# Substitutions in a nanobody against the MarR repressor

The surface covered here, on the DNA-binding transcriptional repressor MarR from the Bacteroidota/Chlorobiota group, consists of helical segments and adjoining loops that mix charged, polar and aliphatic side chains. All structures and outcomes below come from computational prediction, and real binding may differ.

Target sequence: MFSMKTSENIISDYFSNLEFTLKSYKKHLSSIFDKSSILITPDQWQVLDIIVNHKDIKYSEIAVISGKDIASVNRIIDLLNQKGYVSRQTDPNNRRRVILGVSNDGVKIHKRAGELINIESKKLLDGFKEKRIIKAGKDV

Starting nanobody: EVQLVESGGGLVQAGGSLRLSCAASGSISSFVYIGWYRQAPGKQRVVVASISSGGNIYYSNSVKGRFTISRDNAKNTVYLQMNSLKPEDTAVYYCWLDYEFNYAYWGQGTQVTVSS

Structure prediction before any mutation:
Amino acid sequence: MFSMKTSENIISDYFSNLEFTLKSYKKHLSSIFDKSSILITPDQWQVLDIIVNHKDIKYSEIAVISGKDIASVNRIIDLLNQKGYVSRQTDPNNRRRVILGVSNDGVKIHKRAGELINIESKKLLDGFKEKRIIKAGKDV
Amino acid sequence: EVQLVESGGGLVQAGGSLRLSCAASGSISSFVYIGWYRQAPGKQRVVVASISSGGNIYYSNSVKGRFTISRDNAKNTVYLQMNSLKPEDTAVYYCWLDYEFNYAYWGQGTQVTVSS
């Protein structure tokens, strides 16, 4: 029987540290994007990546996969469209349906940014490789 | 809630110069990117020049060496000096500002027309 006071403190600190770590990693990726003249943010790339990898995806499905609220997804898609990376067309047979596409420029920036993300993710994985193997055996 | 107002567009002969200004109604201290896009007739909006929050400056290949972006933080204003203008530079030029959390603001655009 565990003390709820002690367990709540440890769990709260863990999630606070995880949130800080994620924010720090996103700032690091933003710096990498900036140095490479990639003029979208990591959050914008995440949404673009989902659209690239999922045919006929709905806004609500993007929100679920990305973990973003629908208002944020809408803002990001509008921005990617205005920058010429994503197209939107109303289905001529269903005016409430929006069909999302990726332009040639959208494919290029998705690939360029994705390569940088892969490099940085591999560096992070190499640093955690031994600890991750031990924790993954327990957490699965 | 940030308004961007462009000025300085117009009609100019090839080889001429124009200076675009973009005044922001609020602080630009928290931007991720600020700069200029343009949209030629029948084409998609494309980046011309930008300043990142880290201070890095970007120019598209088509304008490098001819255009200069700058800013005046005290006036919350960004500028685009456009020299040696060509007919291919004819477009609507949009001031653009990206904030954190994927808020973005665009001006209404200013027409630049370069006659041969």
């Amino acid at each position: 029987m565990f003390s709820m006071k002690t367990s709540e403190n440890i769990i709260s600190d863990y999630f606070s540290n995880l949130e800080f770590t994620l924010k720090s990693y996103k700032k690091h990726l933003s710096s990498i994007f900036d140095k490479s003249s990639i003029l979208i943010t990591p959050d914008q790339w995440q949404v673009l990546d989902i659209i690239v990898n999922h045919k006929d995806i709905k806004y609500s499905e993007i929100a679920v996969i990305s973990g973003k609220d629908i208002a944020s997804v809408n803002r990001i898609i509008d921005l990617l469209n205005q920058k010429g990376y994503v197209s939107r067309q109303t289905d001529p047979n269903n005016r409430r349906r929006v069909i999302l596409g990726v332009s040639n420029d959208g494919v290029k920036i998705h690939k360029r940014a994705g390569e940088l993300i892969n490099i940085e993710s591999k560096k992070l994985l190499d640093g955690f490789k031994e600890k991750r193997i031990i924790k993954a055996g327990k957490d699965v | 809630e940030v308004q961007l107002v462009e000025s300085g567009g117009g009609l100019v002969q090839a080889g001429g110069s124009l200076r675009l200004s973009c005044a922001a109604s609020g602080s630009i201290s928290s931007f991720v990117y600020i700069g200029w896009y343009r949209q030629a007739p029948g084409k998609q909006r494309v980046v011309v020049a930008s300043i990142s929050s880290g201070g890095n400056i970007y120019y598209s290949n088509s304008v490098k060496g001819r255009f200069t972006i700058s800013r005046d933080n005290a006036k919350n204003t960004v500028y685009l000096q456009m020299n040696s203008l060509k007919p291919e530079d004819t477009a609507v030029y949009y001031c653009w500002l990206d904030y954190e959390f994927n808020y973005a603001y665009w001006g209404q655009g200013t027409q630049v027309t370069v006659s041969s």

Residues are numbered sequentially along each chain, without an antibody numbering scheme. Each step alters the parent, the best design so far.

## Step 1: F101L

Phe101, in the binder's CDR3, hydrogen-bonds through its backbone to target Arg75. Leucine is predicted to be harmless but no better, so the parent stays. The bond persists, as expected for a main-chain contact.

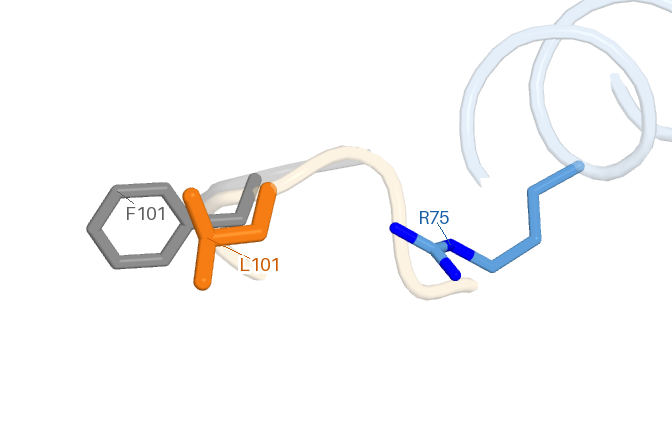
F101L beside target Arg75, with the old side chain gray, the new one orange and target residues blue. Only one of the repeated predictions is pictured each time, with dashes for its possible hydrogen bonds; the text follows the consensus of the predictions, so the two can differ.

## Step 2: G54R

Gly54 in CDR2 only grazes target Asp34. Arginine is predicted to improve binding, and this variant becomes the parent. The new side chain lies against target Ser30 and Ser31 and forms a salt bridge with Asp34. Its length and positive charge probably let it use a helix surface that glycine leaves uncovered.

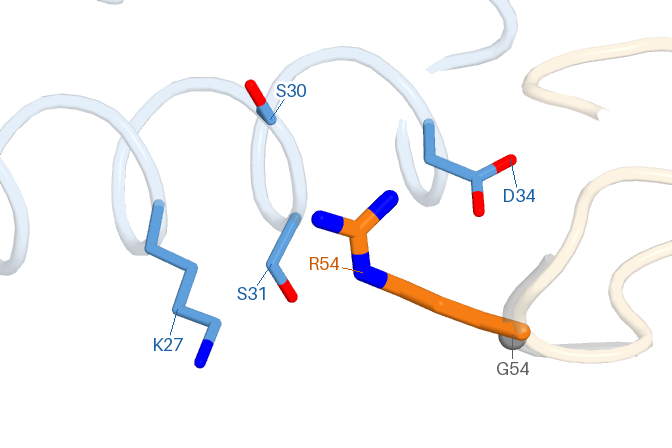
G54R with target Lys27, Ser30, Ser31 and Asp34.

## Step 3: Y33A

Tyr33 in CDR1 hydrogen-bonds to the backbone of target Ile38 and rests against Leu39. The modelled interface deteriorates with alanine, which is dropped. Ala33 makes no lasting contact, and binder Arg54 loses target Ser30. A methyl group is presumably too short to reach this target loop.

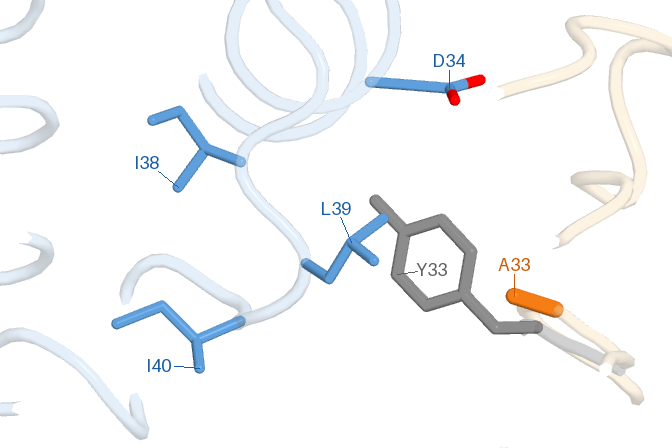
Y33A with target Asp34, Ile38, Leu39 and Ile40.

## Step 4: Y103E

Tyr103 in CDR3 lies against target Arg75. The calculation disfavors glutamate, and tyrosine is kept. Despite its complementary charge, Glu103 finds no stable partner. Binder Phe101 loses its bond to Arg75 and Arg54 loses target Ser30 and the Asp34 salt bridge, although binder Gln44 now meets target Gly84. A flat ring may support the arginine better than a flexible acid does.

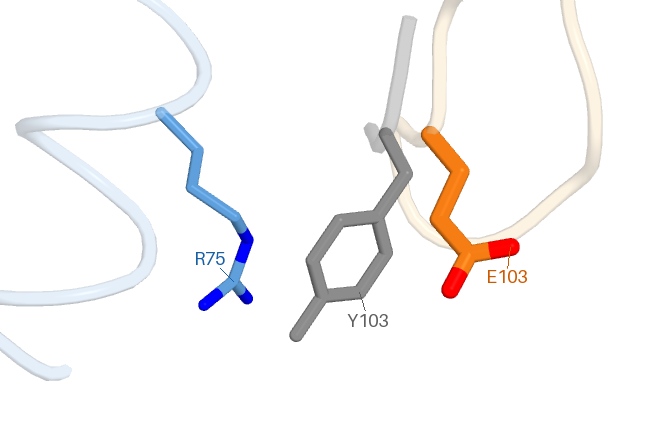
Y103E beside target Arg75.

## Step 5: Y58L

Tyr58 in CDR2 covers target Ser37 and Leu39. Leucine is predicted to impair binding and is not retained. It touches the same residues, and binder Ser50 gains contact with Leu39, so the contacts do not explain the loss.

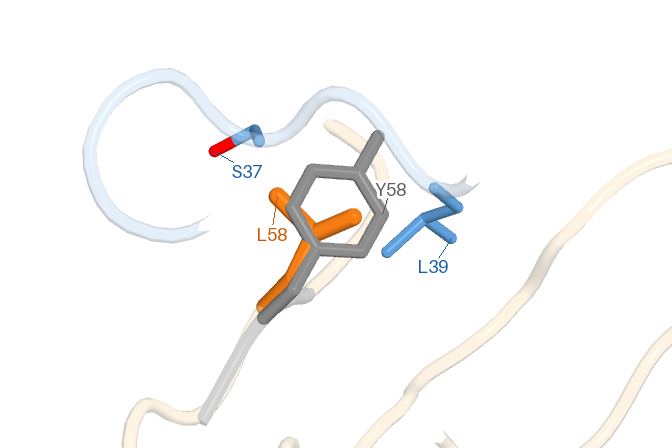
Y58L with target Ser37 and Leu39.

## Step 6: N56Y

Asn56 in CDR2 sits against target Asp34 and hydrogen-bonds to it. With tyrosine, predicted binding is essentially unchanged, and the parent stands. Tyr56 gives up the bond but contacts both Asp34 and Lys35, while binder Tyr33 gains a hydrogen bond to Asp34. These changes plausibly offset each other.

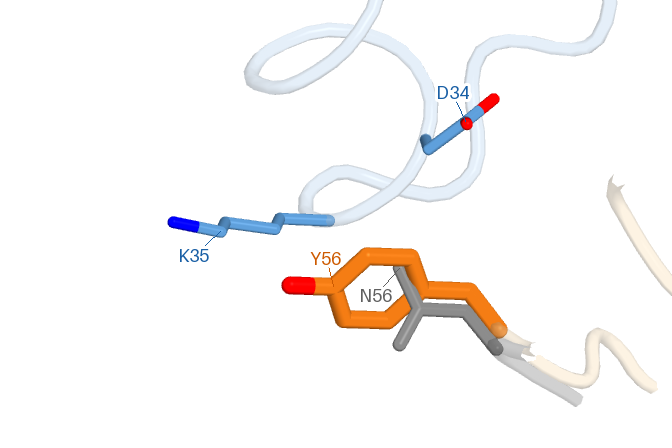
N56Y with target Asp34 and Lys35.

## Step 7: R54D

Binder Arg54 runs along target Ser30 and Ser31 and pairs with Asp34. Aspartate is strongly disfavored by the calculation, so arginine remains. The nanobody can no longer be placed reliably. Repulsion from Asp34 is a likely cause, consistent with the gain from a positive charge here.

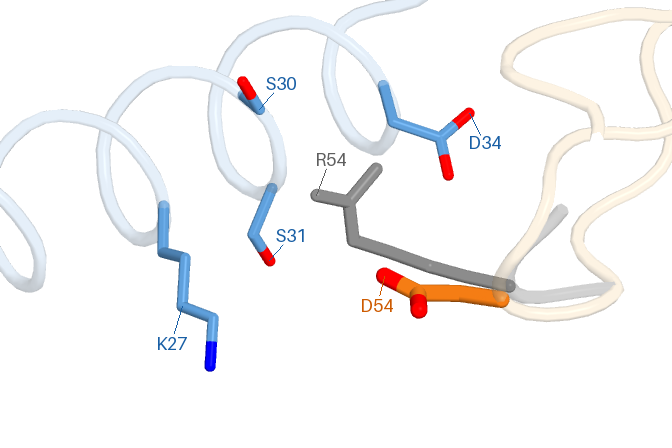
R54D with target Lys27, Ser30, Ser31 and Asp34.

## Step 8: S50F

Ser50 in CDR2 has only marginal contact with target Leu39. Phenylalanine is predicted to be very harmful and is discarded. No dependable binding arrangement emerges. The ring may be too bulky for a site where binder Tyr33, Val47 and Tyr58 already surround Leu39.

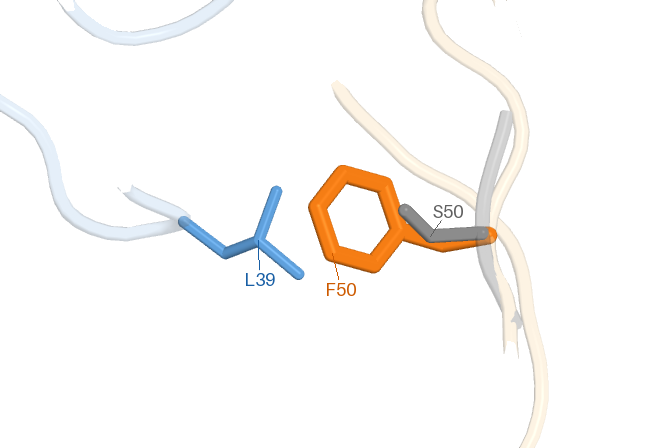
S50F near target Leu39, with the variant overlaid on the parent's pose.

## Step 9: S52V

Ser52 in CDR2 hydrogen-bonds to target Asp34. The modelled interface deteriorates sharply with valine, so serine stays. The variant's position on the target is uncertain. Valine has no hydroxyl to donate and probably crowds the carboxylate with a branched, nonpolar group.

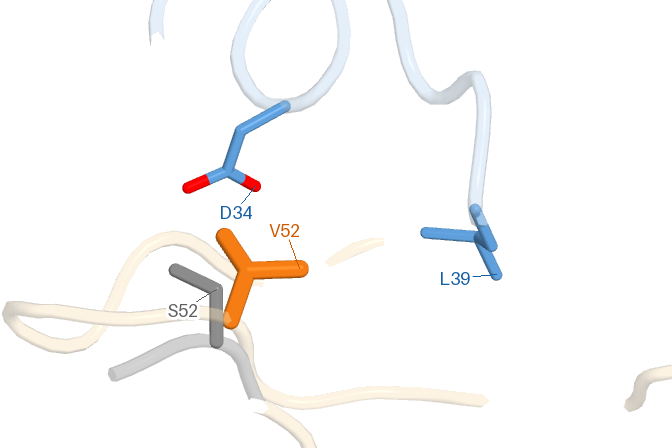
S52V near target Asp34 and Leu39, with the variant overlaid on the parent's pose.

## Step 10: Y58K

Binder Tyr58 again starts against target Ser37 and Leu39. Lysine is predicted to impair binding severely and is set aside. The model yields no trustworthy complex. Together with the leucine result, this suggests that a broad aromatic face suits the loop, a smaller hydrophobe less so, and a positive charge poorly.

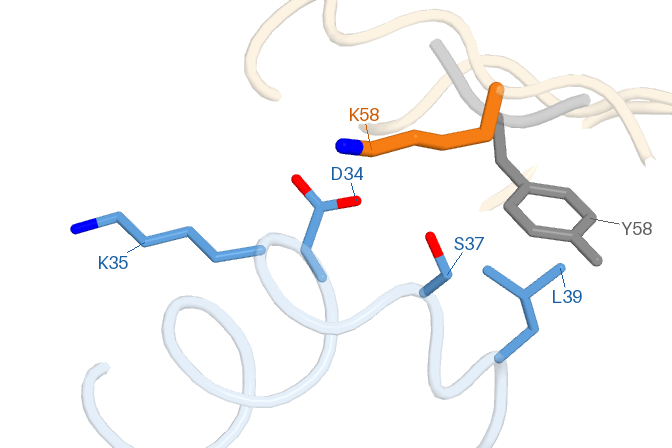
Y58K with target Asp34, Lys35, Ser37 and Leu39.

## Step 11: D98Q

Asp98 in CDR3 forms a salt bridge with target Lys83. The calculation heavily disfavors glutamine, leaving the parent in place. The docking becomes unreliable, probably because a neutral amide cannot replace the charge pairing.

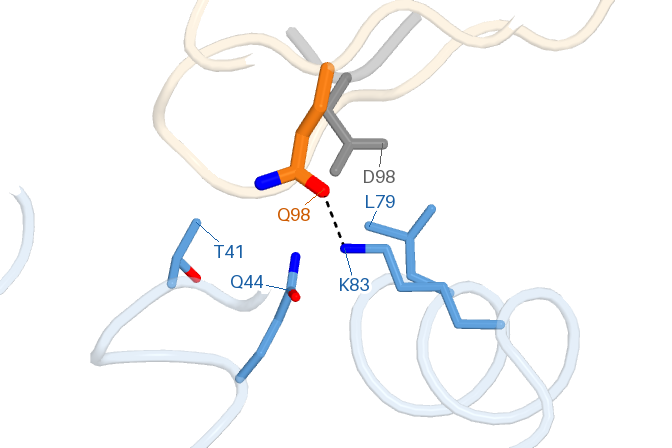
D98Q with target Thr41, Gln44, Leu79 and Lys83.

## Step 12: F101D

Binder Phe101 engages target Arg75 through its main chain. Aspartate makes little difference to predicted binding and is not carried forward. The backbone bond survives, and no salt bridge appears. With aromatic, aliphatic and acidic residues faring alike, this side chain seems to contribute little.

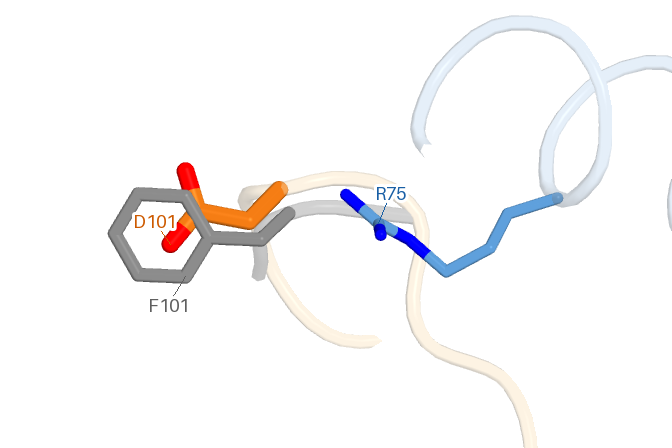
F101D beside target Arg75.

## Step 13: D98N

Binder Asp98 pairs with target Lys83 in the parent. Asparagine is predicted to be highly harmful and is rejected. Again, no convincing complex forms. Asparagine keeps nearly the same shape, which points to the lost negative charge as the cause.

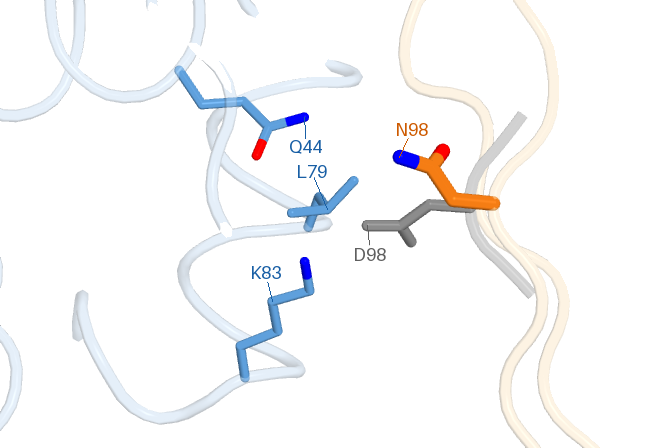
D98N near target Gln44, Leu79 and Lys83, with the variant overlaid on the parent's pose.

## Step 14: D98E

The salt bridge to target Lys83 is again the starting contact for binder Asp98. With glutamate the modelled interface improves greatly, making this the new parent. Glu98 keeps the bridge, hydrogen-bonds to target Gln44 and leans against Leu79. Binder Asn102 and Tyr103 gain hydrogen bonds to target Thr41 and Arg75, respectively. The extra methylene appears to supply useful reach, but since glutamine is equally long, the charge seems necessary too.

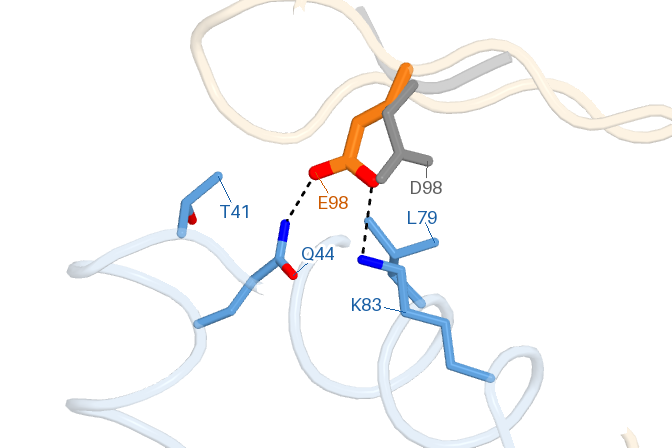
D98E with target Thr41, Gln44, Leu79 and Lys83.

## Step 15: W96E

Trp96 in CDR3 rests against target Lys83. Glutamate is predicted to impair binding, so tryptophan is retained. Glu96 merely brushes target Leu79, and the nanobody shifts. Binder Tyr33 gains contacts with target Ile40 and Thr41, including a hydrogen bond to the Ile40 backbone. However, binder Tyr37, Val47 and Arg54 lose target Lys83, Leu39 and Ser30, respectively. The indole probably supports the lysine's aliphatic stem in a way that a second acid cannot.

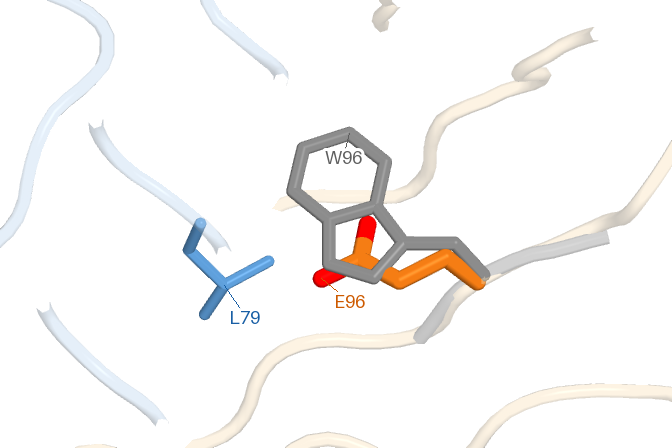
W96E near target Leu79, with the parent overlaid on the new pose.

## The resulting design and the target's preferences

The best design carries G54R + D98E. It is predicted to bind far better than the starting nanobody, with moderate confidence in the modelled interface.

Final nanobody: EVQLVESGGGLVQAGGSLRLSCAASGSISSFVYIGWYRQAPGKQRVVVASISSRGNIYYSNSVKGRFTISRDNAKNTVYLQMNSLKPEDTAVYYCWLEYEFNYAYWGQGTQVTVSS

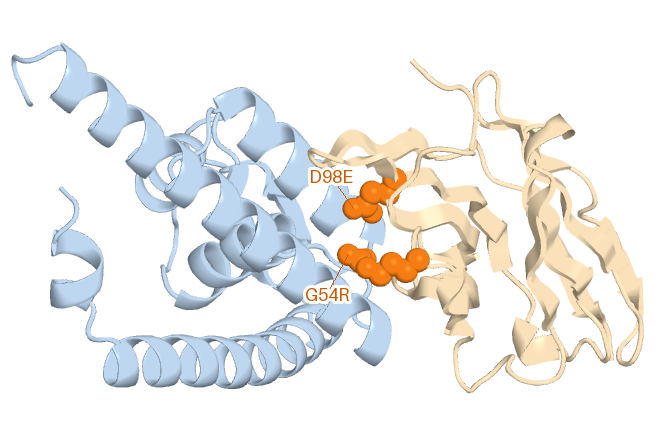
The final complex, with the target pale blue, the binder pale orange and the side chains that differ from the start as orange spheres.

The predictions favor complementary charges at two sites. Target Asp34 is best served by arginine at binder position 54 and a small hydrogen-bond donor, serine, at 52. Target Lys83 calls for an acid at binder position 98, preferably glutamate, which also reaches target Gln44 and Leu79.

Aromatic residues are favored around these pairs: binder Tyr33 and Tyr58 over the Leu39 loop, Trp96 against Lys83, and Tyr103 against Arg75. Binder position 101 tolerates varied side chains, and 56 accepts asparagine or tyrosine.

The calculations argue against an acid at binder position 54, a neutral amide at 98, a bulky ring at 50, valine at 52 and lysine at 58. They also disfavor shrinking the tyrosines at 33 and 58, or trading the rings at 96 and 103 for glutamate, even beside a positively charged target residue.